Q: The target is a post-transcriptional regulator from Erysipelotrichaceae, possibly just one domain of it: MNQENIVNDKDVRLALTLKTSQLKREQIKNLTYQQVVKTMKEFVWKQKTVRHVHDAINDIMSLQAATVVAYLSYCAIEKGSSMGLDKIEGVMRGDLDE

The starting minibinder is: SEENMSKEELVKEIVKYLPGDVTGELVEIVKKLLPSKLNKQALISILKMARTIEDPEEKKALLGILQRQGIAVHEREAQ

Structure prediction before any mutation:
Amino acid sequence: MNQENIVNDKDVRLALTLKTSQLKREQIKNLTYQQVVKTMKEFVWKQKTVRHVHDAINDIMSLQAATVVAYLSYCAIEKGSSMGLDKIEGVMRGDLDE
Amino acid sequence: SEENMSKEELVKEIVKYLPGDVTGELVEIVKKLLPSKLNKQALISILKMARTIEDPEEKKALLGILQRQGIAVHEREAQ
Repeated sequence: MNQENIVNDKDVRLALTLKTSQLKREQIKNLTYQQVVKTMKEFVWKQKTVRHVHDAINDIMSLQAATVVAYLSYCAIEKGSSMGLDKIEGVMRGDLDE
Repeated sequence: SEENMSKEELVKEIVKYLPGDVTGELVEIVKKLLPSKLNKQALISILKMARTIEDPEEKKALLGILQRQGIAVHEREAQ
């Protein structure tokens, strides 16, 4: 099972890069490549087997900004319940270190 | 709007925004593979991406993905 290796595929990496650039232009000015990769690996693909490159491309190209924000909010809540919203606001305002 | 477009119409629009030369053989391959490879939501997002990319290297990257996934840019059919 090469699910964790799917992000090493050339076309998957290119799709992740293009999607990051699109979301930065339109909705999330300080979004990083790594935040998109983590959203895919730890949220979208957490309980899903991605067997083919074209399936990964479908998921990446369909990714919405709301899904990325939901992932970042989930991570903040899981780690520190009352602190999660402050961290999400920092990411949205341009404080991109995780 | 894009949500009312068929997959074939979406691919036709995407091709208009991407550079490249393709043969009719590649166009037929895209038509045969498109329904089995990419869903409509992905094609809508790709069209929006193609419309807004200004960097030629990003356009080439998007075209490369589409060609390898069975979607080819066809701009030279009339030659």

A: Every structure and effect described here is a prediction, and none rests on a binding measurement.

Q: The first mutant swaps the binder's Gln41 to Arg and Leu62 to Gly. Gln41, in helix 3, rests against target Ser62, and Leu62, in helix 4, against target Leu18. What happens?

A: Predicted affinity is far lower than for the start, and no reliable complex emerges. Glycine removes a hydrophobic contact and tends to loosen helices, a plausible cause, though Arg41 may contribute.

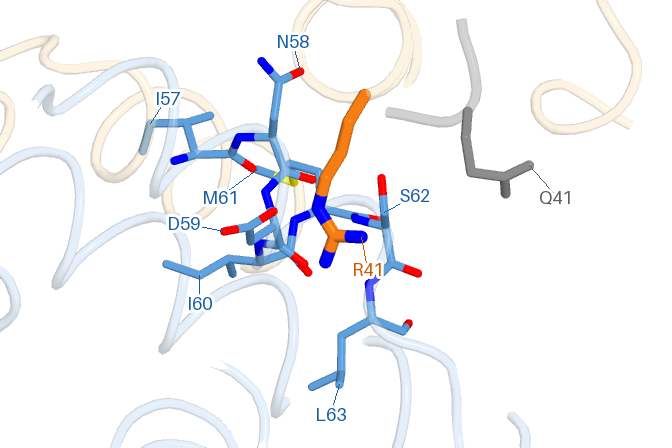
Gln41 to Arg, overlaid on the earlier pose near target Met61 and Ser62, with the old side chain gray, the new orange and target residues blue. These views use one predicted model apiece and draw its polar contacts as dashes; the description keeps to bonds found in a majority of the models.

Q: What about Leu38 to Arg with Asn39 to Met? In this binder loop, Leu38 grazes target His54, Ile57 and Asn58, while Asn39 makes a backbone hydrogen bond with Asn58.

A: This mutant ranks far lower. Arg38 leans on target His54, but both Met39 and binder Lys37 lack the earlier backbone bonds to Asn58. The altered loop probably sits less well.

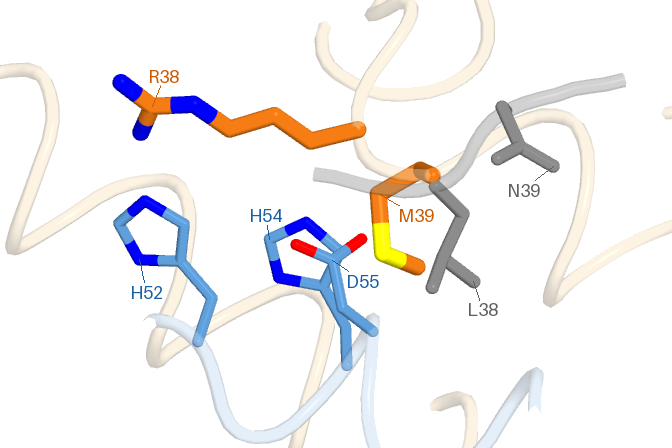
Leu38 to Arg and Asn39 to Met near target His52, His54 and Asp55, with the old binder overlaid on the new pose.

Q: And Lys48 to Asp with Glu58 to Leu? Lys48, in helix 3, brushes target Gln22. Glu58, in helix 4, lies against target Leu18 and forms a salt bridge with Arg25.

A: The pair is predicted to weaken binding greatly. Asp48 still brushes Gln22, while Leu58 has no lasting partner. Losing the charge that complements Arg25 is the likelier cause.

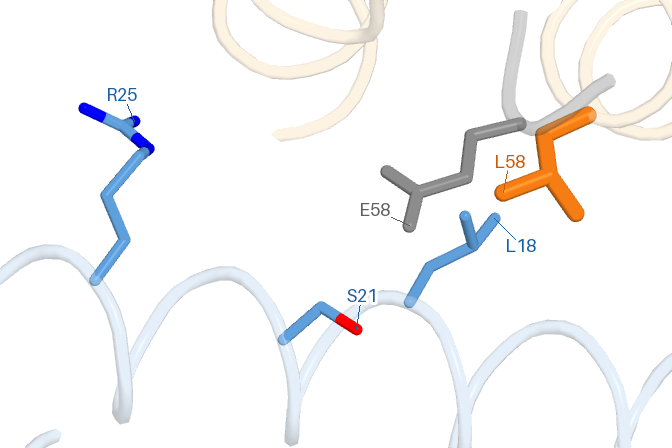
Glu58 to Leu beside target Leu18, Ser21 and Arg25.

Q: Suppose Ala42 goes to Asn, Thr52 to Glu and Leu62 to Ala. Ala42, in helix 3, meets target Asn58 and makes a backbone bond with Ser62. Thr52 hydrogen-bonds to target Arg25, and Leu62 covers target Leu18.

A: It is predicted to bind much worse, with its placement uncertain. Alanine may cover Leu18 too poorly, but the three effects cannot be separated.

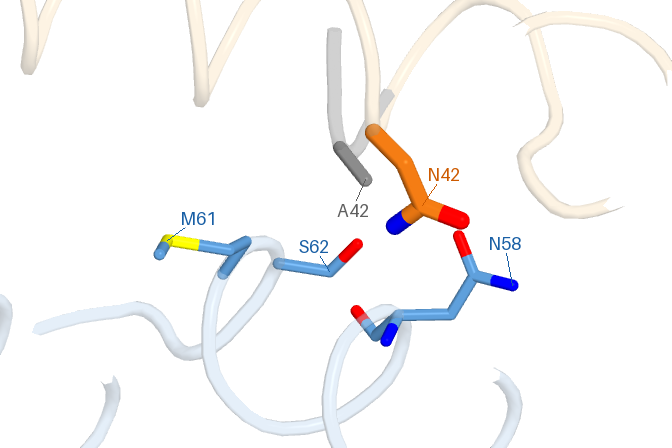
Ala42 to Asn, overlaid on the earlier pose near target Asn58, Met61 and Ser62.

Q: How does Ser6 to Thr with Gln41 to Lys fare? Ser6 is in a loop off the interface, and Gln41 touches target Ser62.

A: Predicted affinity is higher, so both swaps are carried forward in the best design so far. Lys41 keeps the Ser62 contact, Thr6 stays clear, and binder Asn39 now nestles against target Asn58. That may help, but neither swap can be credited alone.

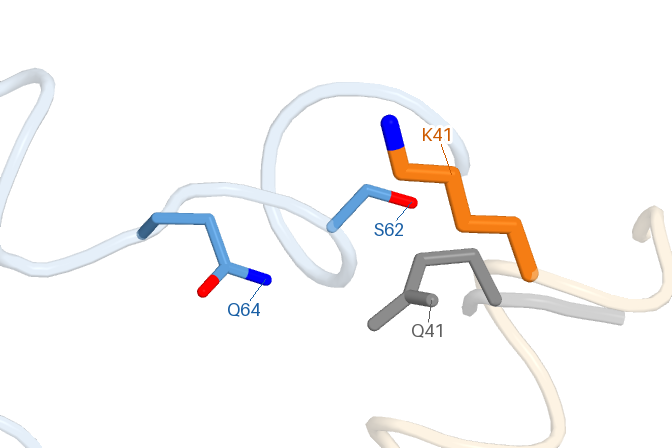
Gln41 to Lys beside target Ser62 and Gln64.

Q: Next is Ala42 to Gly with Glu58 to Leu. Ala42 touches target Asn58, while Glu58 meets target Leu18, hydrogen-bonds to Ser21 and pairs with Arg25.

A: It ranks far below the best design so far. Gly42 only skims target Met61 and Ser62. Leu58 keeps the Leu18 contact but cannot bond to Ser21 or Arg25, so hydrophobic contact seems a poor replacement for the acid.

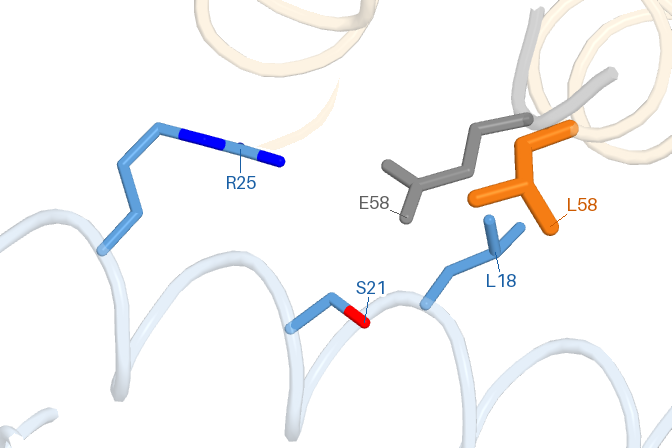
Glu58 to Leu near target Leu18, Ser21 and Arg25.

Q: What of Ala42 to Lys, Glu58 to Gln and Arg68 to Met? The first two residues face target Asn58 and Arg25 respectively. Arg68, in helix 4, forms a salt bridge with target Asp11, close to the like-charged Lys10.

A: Predicted affinity is much lower, and the binder finds no convincing position. Any relief of repulsion from Lys10 is probably outweighed by removing the charges facing Asp11 and Arg25, or by crowding from Lys42.

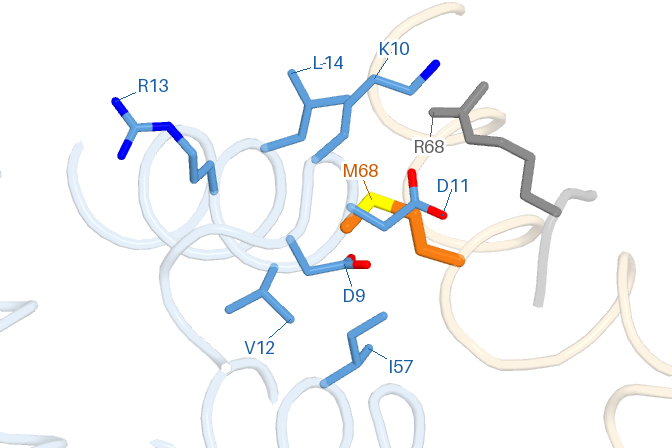
Arg68 to Met, overlaid on the earlier pose near target Lys10, Asp11 and Leu14.

Q: And Lys37 to Ser, Ala42 to Ser and Ala61 to Pro? Lys37, in helix 2, touches target His54 and makes a backbone bond with Asn58. Ala42 also meets Asn58, and Ala61, in helix 4, meets target Leu18.

A: These swaps are predicted to weaken binding sharply, leaving the pose unresolved. Proline could distort helix 4 where it crosses Leu18, though the serines may also matter.

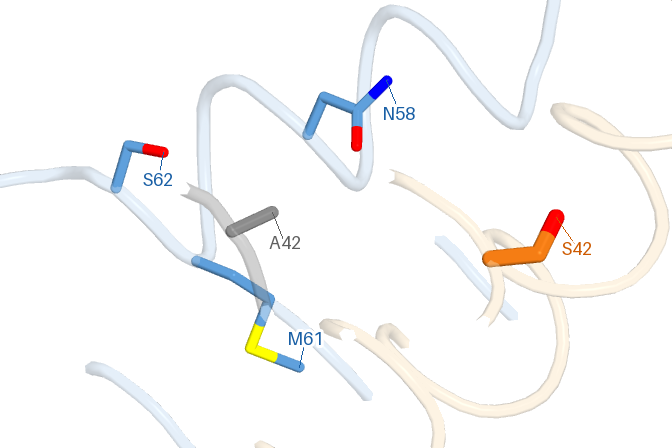
Ala42 to Ser, overlaid on the earlier pose near target Asn58, Met61 and Ser62.

Q: What if Glu58 to Leu comes with Arg76 to Gln? Glu58 engages target Leu18, Ser21 and Arg25, while Arg76, late in helix 4, just reaches target His52.

A: The mutant ranks far lower. Gln76 drifts clear, and Leu58 retains only Leu18. Since Arg76 made so little contact, this points more directly to the value of Glu58's polar bonds.

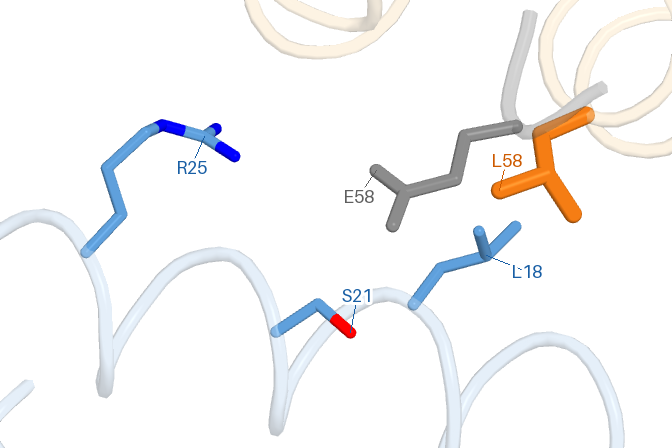
Glu58 to Leu, shown with target Leu18, Ser21 and Arg25.

Q: Take Glu58 to Arg with Leu62 to Tyr. Both original residues touch target Leu18, and Glu58 also bonds to Ser21 and Arg25.

A: This one is predicted to bind far worse, without a trustworthy pose. Arg58 would set a positive charge against Arg25, and tyrosine may not fit leucine's space.

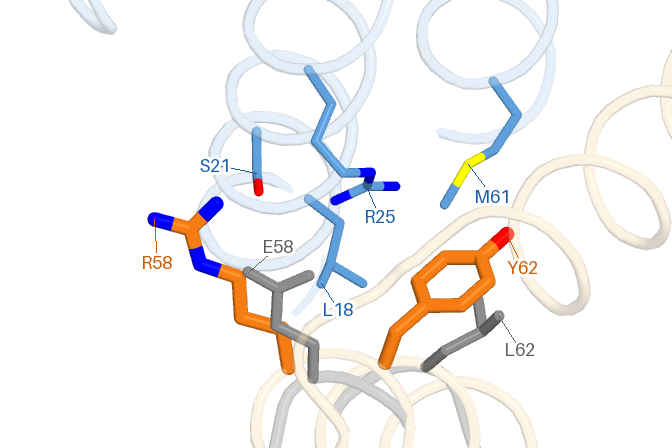
Glu58 to Arg and Leu62 to Tyr, overlaid on the earlier pose near target Leu18, Arg25 and Met61.

Q: How about Lys37 to Met, Thr52 to Asp and Glu58 to Lys? Lys37 contacts target His54 and Asn58, while Thr52 and Glu58 both bond to target Arg25.

A: Predicted affinity is again far lower, with no dependable arrangement. Lys58 would likely repel Arg25, and an acid at binder position 52 does not rescue this combination.

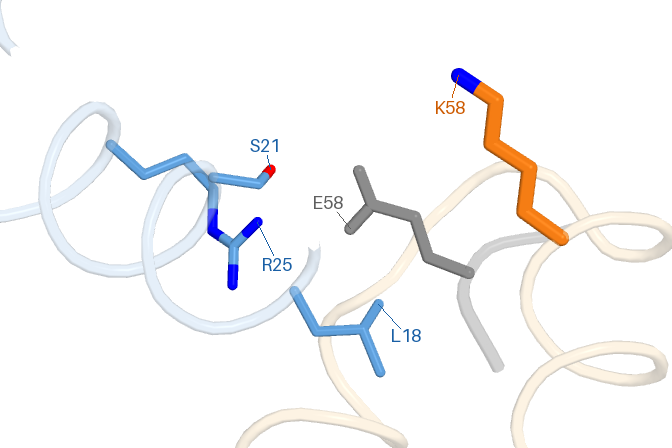
Glu58 to Lys, overlaid on the earlier pose near target Leu18, Ser21 and Arg25.

Q: Consider Leu38 to Asn with Ile65 to Leu. Leu38 now touches target Ile57, and Ile65, in helix 4, sits among target Asp11, Leu14, Ala15 and Ile57.

A: It ranks lower. Leu65 keeps the same neighbours, but Asn38 leaves the target, and binder residues 37 and 39 lose their backbone bonds to Asn58. The loop looks the likelier culprit, perhaps because leucine helps anchor it.

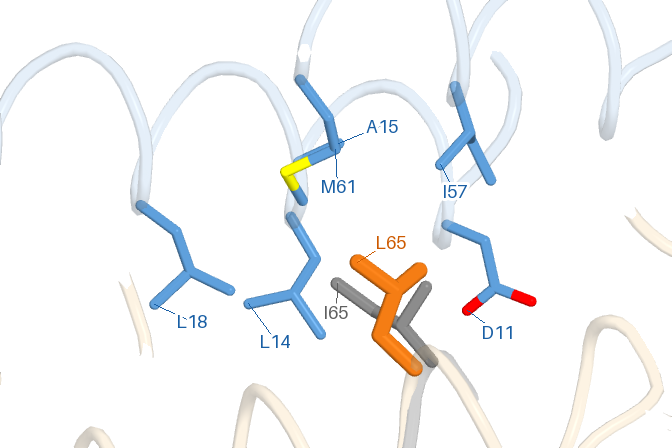
Ile65 to Leu among target Asp11, Leu14, Ala15 and Ile57.

Q: And Lys37 to Ala with Ile65 to Tyr? Lys37 meets target His54 and Asn58, and Ile65 occupies that largely hydrophobic patch around target Leu14.

A: The expected binding is much worse. Ala37 keeps the backbone bond but loses His54. Tyr65 trades target Ala15 for Met61, and contacts rearrange elsewhere, with binder Ser45 gaining hydrogen bonds and Thr52 letting go of target Arg25. The larger ring may shift the binder's seating.

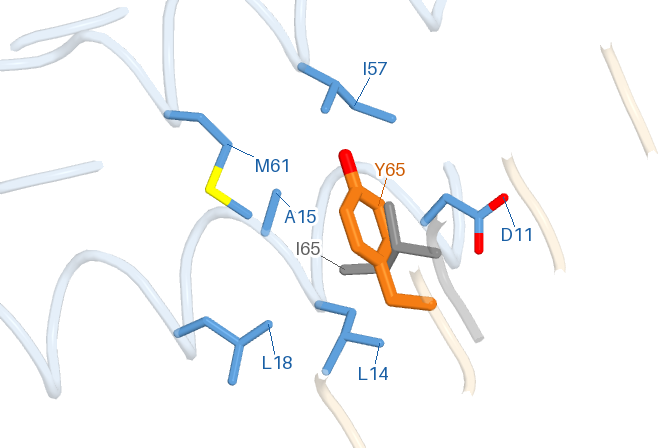
Ile65 to Tyr among target Leu14, Ala15, Ile57 and Met61.

Q: What comes of Ile29 to Leu and Pro35 to Glu? Both lie in helix 2, without a persistent partner on the target.

A: Together they are predicted to strengthen binding, and both join the best design so far. The contacts do not explain it: neither new residue engages the target, and binder Gln69 loses touch with target Asp11 and Ile57. Replacing proline might steady the helix.

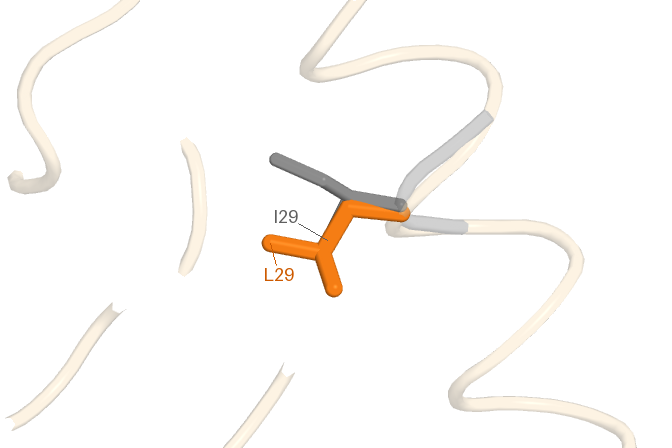
Ile29 to Leu, with no target residue near enough to draw.

Q: Now Lys37 to Glu, Asn39 to Pro and Leu62 to Asp? Lys37 touches target His54, both it and Asn39 make backbone bonds with target Asn58, and Leu62 covers target Leu18.

A: The mutant ranks far lower, and its docking is uncertain. Proline has no backbone hydrogen to donate, and aspartate would put a charge against a hydrophobic side chain. Either could be costly.

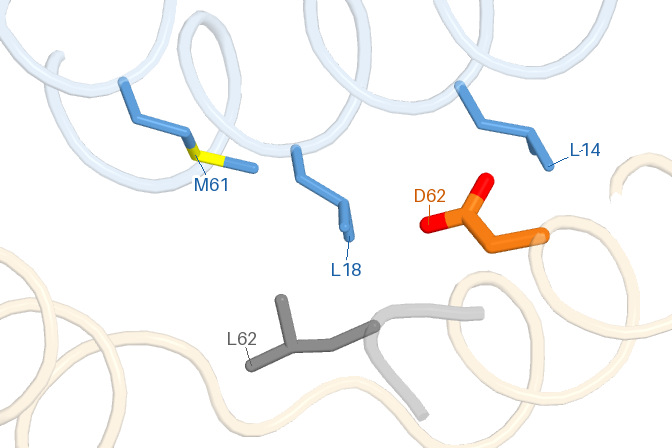
Leu62 to Asp, overlaid on the earlier pose near target Leu14, Leu18 and Met61.

Q: What about Leu62 to Phe with Ile65 to Glu? These helix 4 residues cover target Leu18 and the patch of Asp11, Leu14, Ala15 and Ile57, respectively.

A: Predicted affinity is far lower, and the binder adopts a different pose. Phe62 still meets Leu18, but Glu65 merely skims target Thr17. An acid probably suits neither the hydrophobic patch nor nearby Asp11.

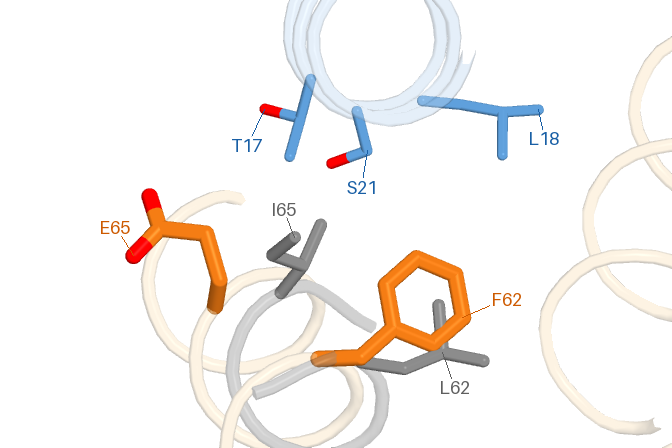
Leu62 to Phe and Ile65 to Glu near target Thr17, Leu18 and Ser21, with the old binder overlaid on the new pose.

Q: And Ala42 to Leu with Ile46 to Phe, both in helix 3? Ala42 touches target Asn58 and makes a backbone bond with Ser62, while Ile46 rests on target Met61.

A: It is predicted to bind worse. Leu42 and Phe46 still meet Asn58 and Met61, but the Ser62 bond goes, as do the contacts of binder Lys37 and Leu38. The extra bulk may lift the neighbouring loop away.

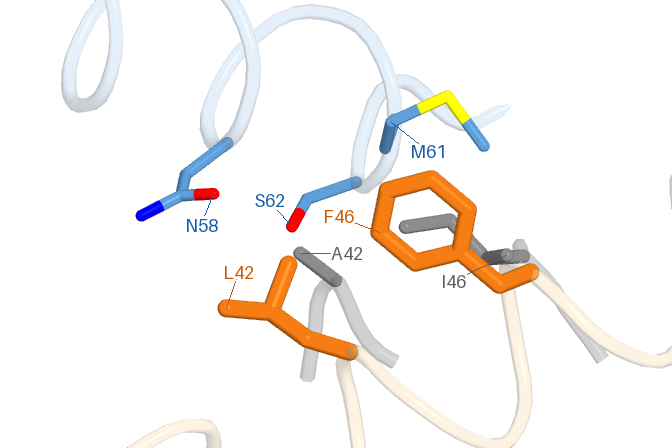
Ala42 to Leu and Ile46 to Phe beside target Asn58, Met61 and Ser62.

Q: How does Lys37 to Thr with Met49 to Ser do? Lys37 contacts target His54 and Asn58. Met49, in helix 3, spans target Leu18, Lys19, Gln22 and Met61.

A: It ranks much lower. Thr37 keeps the backbone bond but loses His54. Ser49 touches Gln22 and hydrogen-bonds to target Arg25, yet gives up Leu18, Lys19 and Met61. That bond probably cannot replace methionine's broad nonpolar contact.

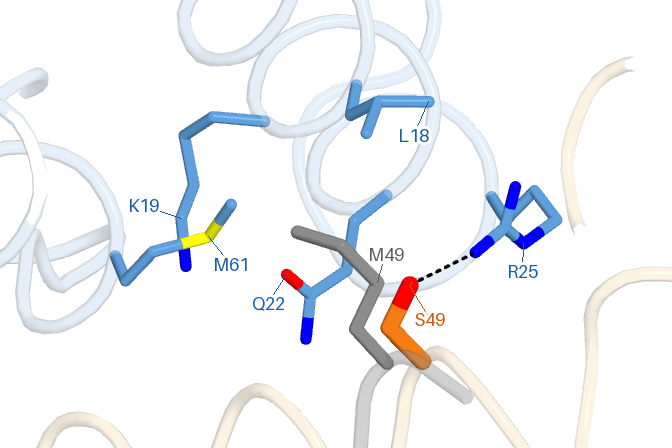
Met49 to Ser among target Leu18, Lys19, Gln22, Arg25 and Met61.

Q: What happens with Val15 to Leu, Val27 to Arg and Ile71 to Glu? They sit in helices 1, 2 and 4, and none holds a contact with the target.

A: Predicted affinity is higher, and all three are kept. They remain off the interface, while contacts shift elsewhere: binder Asn39 gains a hydrogen bond to target Ser62 and Ala42 reaches Met61, but Lys37 loses its bond to Asn58. An effect through the binder's own fold is possible, though the contacts give no clear reason.

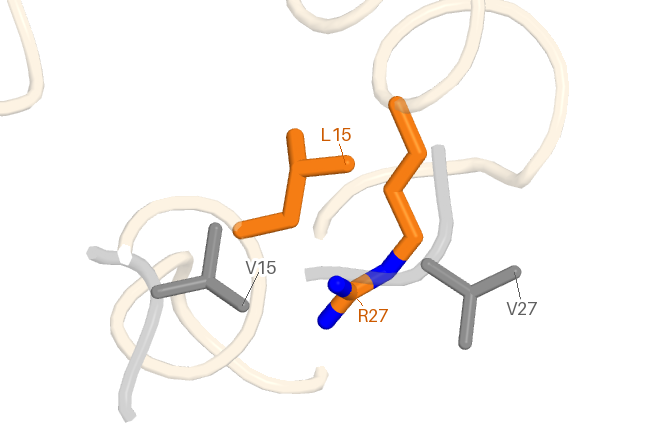
Val15 to Leu and Val27 to Arg, with no target residue near enough to draw.

Q: Which design is best overall?

A: That mutant, which ranks far above the start and has a confidently predicted interface. It carries Ser6 to Thr, Val15 to Leu, Val27 to Arg, Ile29 to Leu, Pro35 to Glu, Gln41 to Lys and Ile71 to Glu. Of these, only Lys41 touches the target.

Its sequence is: SEENMTKEELVKEILKYLPGDVTGELRELVKKLLESKLNKKALISILKMARTIEDPEEKKALLGILQRQGEAVHEREAQ

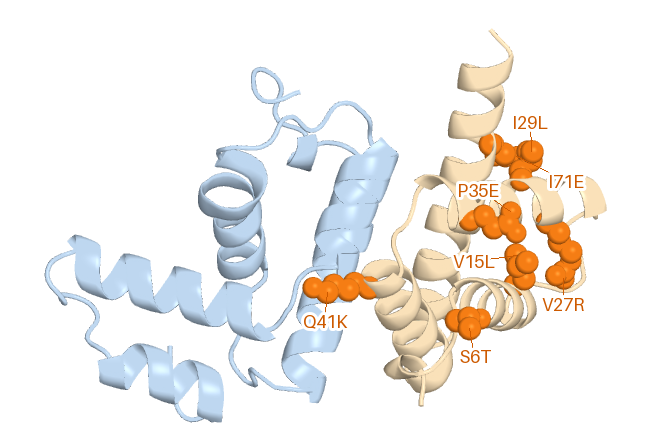
The final complex, with the target pale blue, the binder pale orange and side chains that differ from the start as orange spheres.

Q: What does this target want from a binder?

A: The predictions favor a hydrophobic centre on helices 3 and 4. Binder Ile46, Met49, Leu62 and Ile65 cover target Leu14, Ala15, Leu18, Ile57 and Met61 with flexible or branched nonpolar side chains. Around them, the predictions favor an acid at binder position 58 facing target Arg25, and support keeping Arg68 opposite target Asp11. Small Ala42 and the Lys37 to Asn39 stretch fit along target His54, Asn58 and Ser62, while binder Ser45 hydrogen-bonds to target Lys19, Gln22 and the Met61 backbone.

They disfavor neutral or positive residues at binder position 58, shrunken, charged or aromatic replacements in the hydrophobic centre, proline at the interface and disturbance of the loop. Every mutant combines swaps, so these individual preferences are inferences. The predicted gains come from preserving this face while changing residues at its edge or away from it.